# A minibinder against the helix and loop surface of SdhE

The binder covered a surface of the FAD assembly factor SdhE, from unclassified Gammaproteobacteria, formed by a helix near the N-terminus, the arginine-bearing loop after it, and a neighbouring stretch of helix and loop.

Target sequence: MEENNLKKLRWACRRGMLELDVLLGNFLKGGYPQLTEVHQKQFSRLLTFPDPVLLAWLLGKETPVEAEMAHMVDLIRRHASHSR

Starting 66-residue binder: HPEEEKEEIMEILDEILEILYKMRVSLYRRLRRTPKGSKRARRILKILIAITKIQMDIVFKPFANQ

Modelled complex:
Amino acid sequence: MEENNLKKLRWACRRGMLELDVLLGNFLKGGYPQLTEVHQKQFSRLLTFPDPVLLAWLLGKETPVEAEMAHMVDLIRRHASHSR
Amino acid sequence: HPEEEKEEIMEILDEILEILYKMRVSLYRRLRRTPKGSKRARRILKILIAITKIQMDIVFKPFANQ
Repeated sequence: MEENNLKKLRWACRRGMLELDVLLGNFLKGGYPQLTEVHQKQFSRLLTFPDPVLLAWLLGKETPVEAEMAHMVDLIRRHASHSR
Repeated sequence: HPEEEKEEIMEILDEILEILYKMRVSLYRRLRRTPKGSKRARRILKILIAITKIQMDIVFKPFANQ
């Protein structure tokens, strides 16, 4: 795993909202390293969405229309419910 | 020299990202005190969206990737 890329992702996960910072930060530490390269790129793309959209998805209030984002949101939500 | 210039640029970008993070924290604190659905709340959310786009441009643009 490249150190520079991980540093960039850490910055992208810091949203300034406690709920998102915890959810995204914990997944970056524990879930992201276990992803395939394809899924890692999908996580990076997820981070480009606005905070209200991410919050609605990660709290389960809405489901992404696009299957790839729906899968990624599901992985993050499962990570939050089963580990730190 | 090109390598030194890249390192200086990355340091500047890191400082900008820190400033953007502090702005986001401050705006979310203000949003919590703002009536949900108000004009002020909508303006704060629009600013947060714009900051997110700037942040993503910095993080994922080629000069940030090298």

The binder's first helix lay along target K7, W11 and the R14–M17 loop, reaching D21 and D51. Its second helix met target K8, L9, W11, A12, S44 and T48. All structures and binding effects were computed with a model, and none was measured. Each candidate was made by editing the incumbent, the best design so far, and was compared with it.

## The binder's tail and the target's arginine loop

The first candidate carried N65S, in the binder's C-terminal tail, where asparagine had no steady contact with the target. Predicted binding was essentially unchanged, and the starting design remained the incumbent. Serine made no lasting contact either.

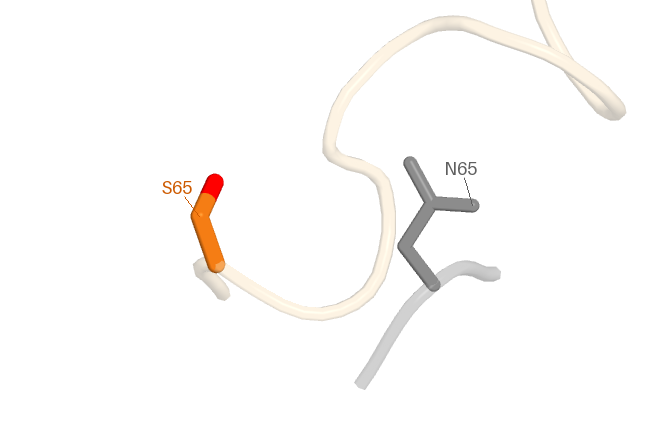
N65S, with the old binder laid onto the new pose, the old side chain gray and the new one orange; target residues, blue in close-ups, are too distant to appear. In every panel, a dashed line is a polar contact in that particular model; the discussion ignores those that don't recur across predictions.

K6E/Y28P/S38D/A64V came next. Binder Y28 had packed against target G16, M17 and D51 and hydrogen-bonded to D51, while A64 grazed target K8, and K6 and S38 had no steady partners. The candidate scored far below the incumbent, and the model could not place it reliably. Proline removes the phenol and disrupts helical hydrogen bonding, making Y28P the likeliest cause, although it was not isolated.

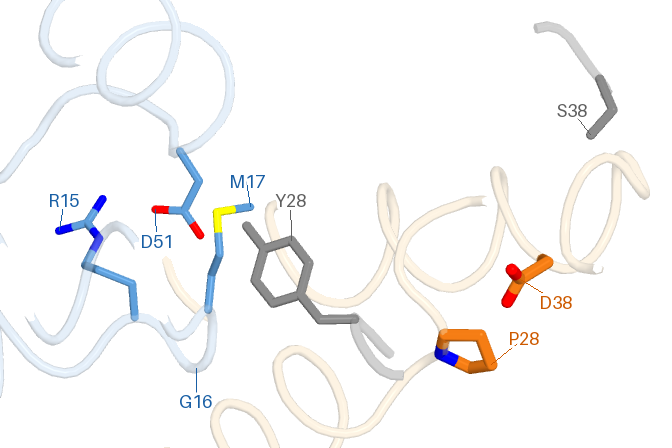
Y28P and S38D, laid onto the earlier pose, with target R15, G16, M17 and D51.

R24Q altered a first-helix arginine that formed a salt bridge with target D51. It also packed against target R15 and hydrogen-bonded to its backbone, bringing like charges close together. The edit was predicted to strengthen binding and was carried forward. Glutamine kept the packing and hydrogen bond, and relief of the repulsion probably outweighed the lost salt bridge. Binder Y21 and I49 gained contacts with target R15 and P50, respectively, while binder F60 lost target S44 and T48.

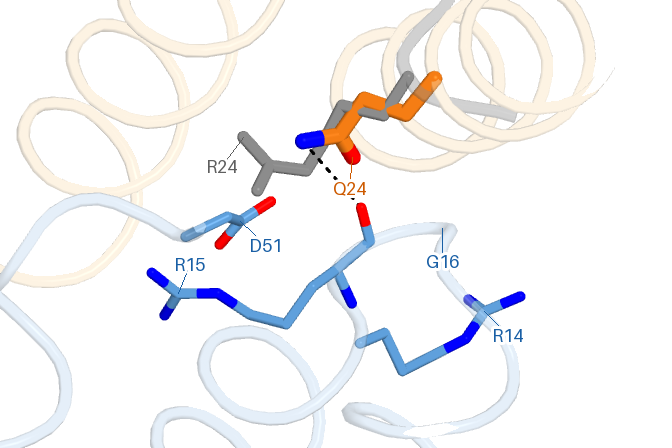
R24Q beside target R14, R15, G16 and D51.

Q24N shortened the same side chain, which still rested on target R15 and bonded to its backbone. The candidate scored level with the incumbent, so glutamine stayed. Asparagine kept the hydrogen bond but lost the packing, while binder R32 gained a salt bridge to target E19 and binder F60 regained target T48. Either neutral amide seemed to suit this positively charged neighbourhood.

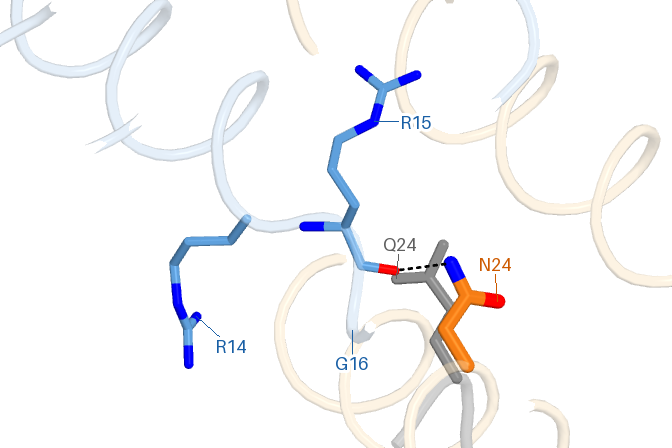
Q24N beside target R14, R15 and G16.

In E18R/Y21N/V25L/N65D, binder E18 had packed on target W11 and paired with R14, and Y21 had covered target R14, R15 and G16 while hydrogen-bonding to D21. Binder V25 had rested on target G16, and N65 had brushed K8. By the model, this candidate was far less likely to bind, and it was discarded without a dependable pose. Losing the tyrosine ring and crowding the glycine were plausible causes, but the edits could not be separated.

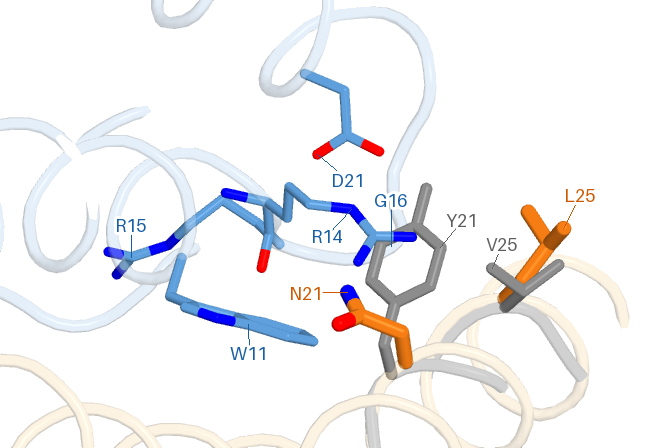
Y21N and V25L, laid onto the earlier pose, with target W11, R14, R15, G16 and D21.

## The second helix and the aromatic contacts

F60W enlarged a second-helix ring that sat against target L9 and A12. The edit was computed to be roughly neutral and was not retained. Tryptophan kept target L9 but exchanged A12 for K8, suggesting that the patch could accommodate a larger ring without rewarding it.

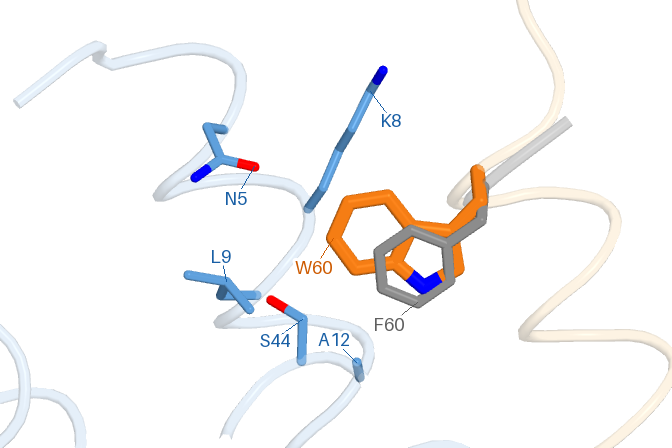
F60W among target N5, K8, L9, A12 and S44.

Q55K changed a second-helix glutamine that had hydrogen-bonded to the backbone of target W11 in the starting design but had no steady contact in the incumbent. Predicted binding was stronger, and this candidate became the incumbent. Lysine hydrogen-bonded to the backbone of target W11 and R14, and binder F60 recovered target S44. Carbonyl oxygens at the end of a helix carry partial negative charge, which probably suited the long, positively charged side chain.

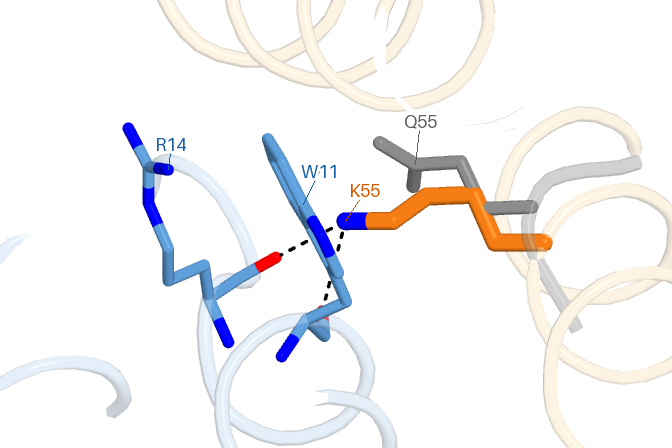
Q55K beside target W11 and R14.

Y21Q/V25H/M56E/F60Q spanned both helices. Binder Y21 had engaged target R14–G16 and D21, and V25 had touched G16; binder M56 had packed on target A12 and T48, and F60 on L9, A12, S44 and T48. The combination was computed to be highly unfavorable and was dropped.

The pose shifted, and binder E56 and Q60 made no steady contacts. Binder Q21 retained target R14 and D21, while H25 engaged G16, M17 and D21. Binder M10 and D14 found new contacts around target W11, but the salt bridges to target K7 and R14 disappeared. The new contacts apparently could not compensate for these losses and the missing nonpolar packing.

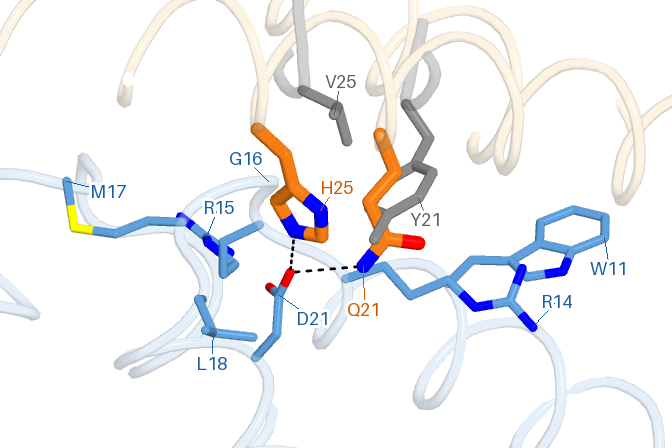
Y21Q and V25H with target W11, R14, R15, G16, M17 and D21.

The next candidate was D14E/Y28F/K55M/F60G. Binder D14 had paired with target K7, Y28 had packed on the loop and bonded to D51, K55 had held the backbone of W11 and R14, and F60 had covered the patch around A12. Predicted binding was much weaker, no reliable pose emerged, and the incumbent stood. The edits removed the hydroxyl at 28, the amine at 55 and the ring at 60, any of which might have mattered.

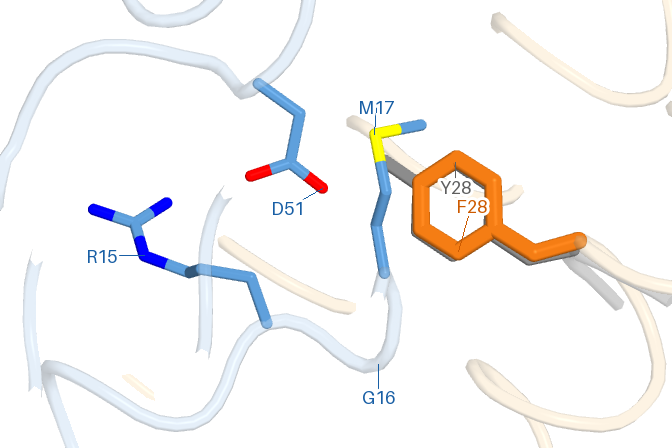
Y28F with target R15, G16, M17 and D51.

## The margins of the interface

M10Q replaced a first-helix methionine that had no steady hold on the target. The model registered no real difference, and methionine was kept. Glutamine also found no partner, consistent with a position outside the interface.

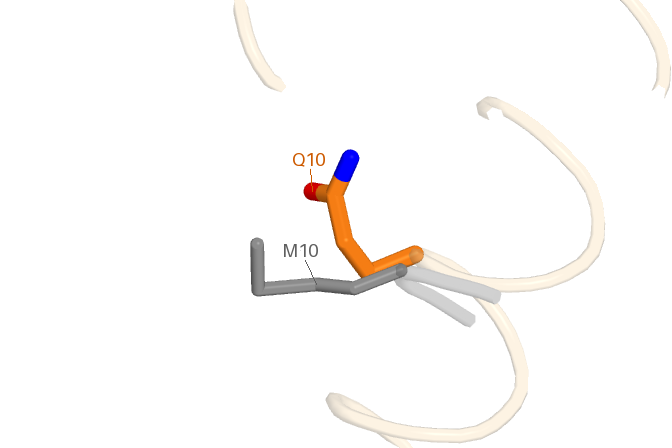
M10Q, with no target residue near enough to be drawn.

I49V trimmed a second-helix side chain that packed against target P50. This candidate scored about the same as the incumbent and was not adopted. Valine touched both P50 and P52 of the target, so either branched hydrophobic residue appeared adequate against these proline rings.

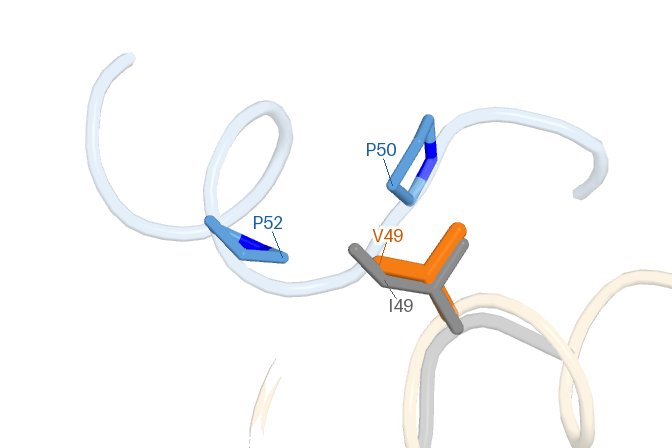
I49V beside target P50 and P52.

P2S/D14E/E18K/A64G combined edits near the binder's termini, where P2 and A64 lacked steady contacts, with edits in its first helix. There, D14 formed a salt bridge with target K7, and E18 packed on target W11 and paired with R14. The candidate scored above the incumbent, and all four edits were carried forward.

Binder E14 kept the salt bridge, K18 kept the packing but lost the pairing with target R14, and S2 and G64 remained free of steady contacts. The contacts did not explain the gain, and no single edit could be credited.

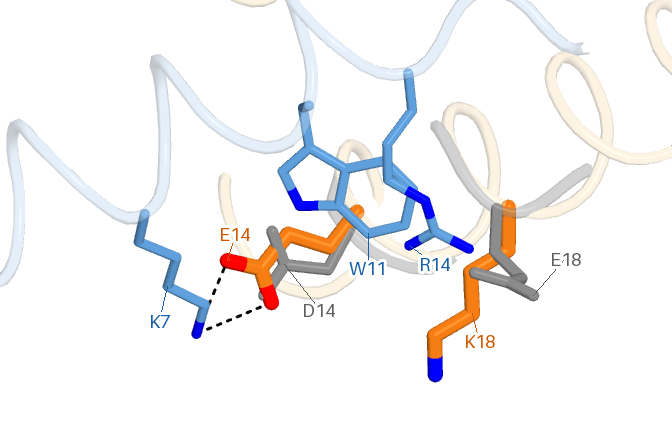
D14E and E18K with target K7, W11 and R14.

## The surface around target W11 and A12

F60L removed the binder ring that lay across target L9, A12, S44 and T48. The edit was predicted to weaken binding and was set aside. Leucine reached only target S44; binder V59 gained target A12, but Y21 lost R15. Since tryptophan had been tolerated, the patch probably needed a broad aromatic surface that leucine could not supply.

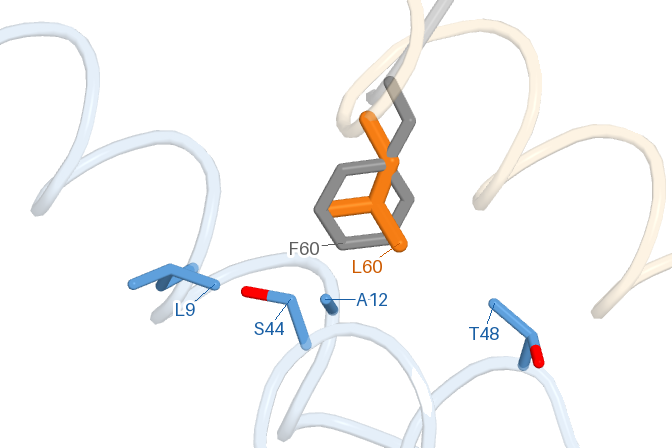
F60L with target L9, A12, S44 and T48.

K55G deleted the binder side chain that hydrogen-bonded to the backbone of target W11 and R14. By the model, the candidate was much less likely to bind, so lysine stayed. No dependable pose was found. The earlier glutamine had permitted a pose without steady bonds here, so glycine's tendency to destabilize helices may have compounded the loss of the amine.

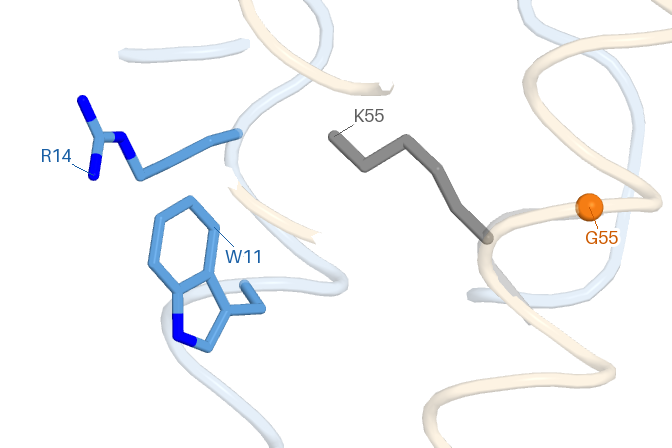
K55G, laid onto the earlier pose, with target W11 and R14.

L17A/Y21R/V25A/K55A changed binder residues that had packed on target W11 (L17), covered the loop and bonded to D21 (Y21), touched G16 (V25) and held backbone carbonyls (K55). It scored far below the incumbent and was rejected, with no trustworthy pose. The alanines removed packing and bonding groups, and arginine added positive charge near target R14 and R15. Each could have contributed.

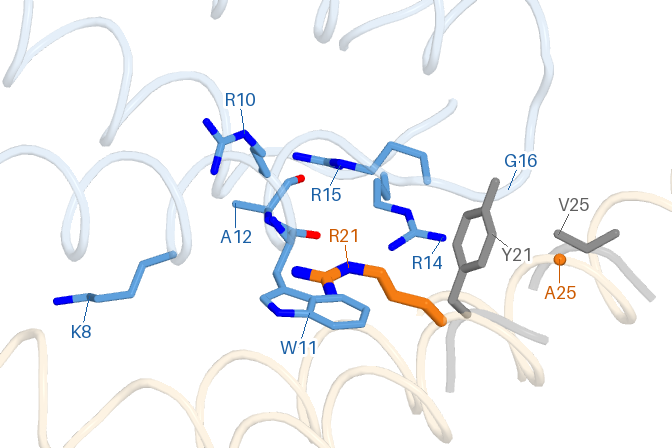
Y21R and V25A, laid onto the earlier pose, with target W11, R14, R15 and G16.

M56F placed a ring where the binder's methionine packed against target A12, L47 and T48. The edit was computed to be unfavorable, and methionine was retained. Phenylalanine kept the same partners, but binder F60 lost target L9 and S44 and gained K8, V59 gained target W11, and Y21 lost R15. The rigid ring probably displaced neighbours that flexible methionine had accommodated.

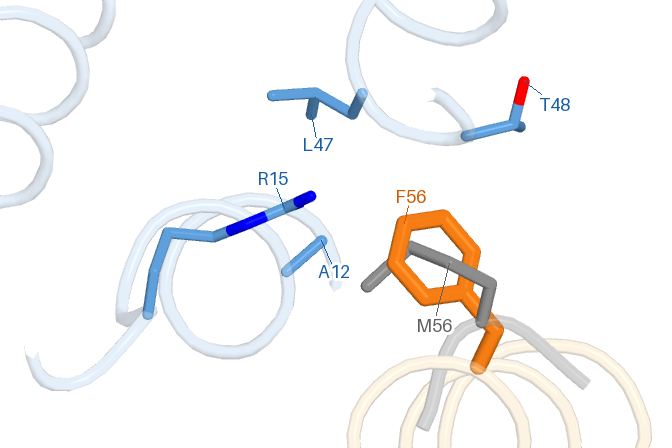
M56F with target A12, R15, L47 and T48.

## What the SdhE surface favored

The best design carried P2S/D14E/E18K/R24Q/Q55K/A64G. Its predicted binding was far stronger than that of the starting design, and its interface was modelled with confidence.

Final sequence: HSEEEKEEIMEILEEILKILYKMQVSLYRRLRRTPKGSKRARRILKILIAITKIKMDIVFKPFGNQ

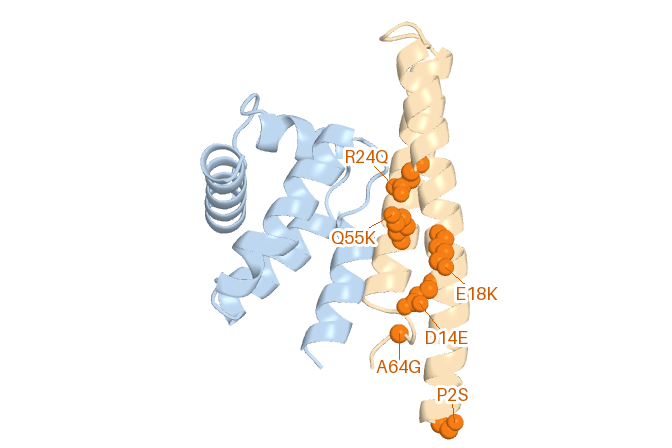
The final complex, with the target pale blue, the binder pale orange and side chains that differ from the start as orange spheres.

The predictions favored a neutral amide at binder position 24, beside target R15, and lysine at 55, directed at the backbone of target W11 and R14. Over the patch around target A12, they favored flexible methionine at 56 and an aromatic ring at 60.

The best design also kept binder Y21 and Y28, which combined loop packing with hydrogen bonds to target D21 and D51, and V25 against target G16. An acid at binder position 14 paired with target K7, binder L17 and K18 packed on W11, and V59 packed on K8. These positions were never edited singly, so their requirements were less certain. Binder positions 10, 49 and 65 tolerated the edits tried.

The predictions argued against arginine at 24, glycine at 55, phenylalanine at 56 and leucine at 60. They also disfavored every combination that replaced either interface tyrosine.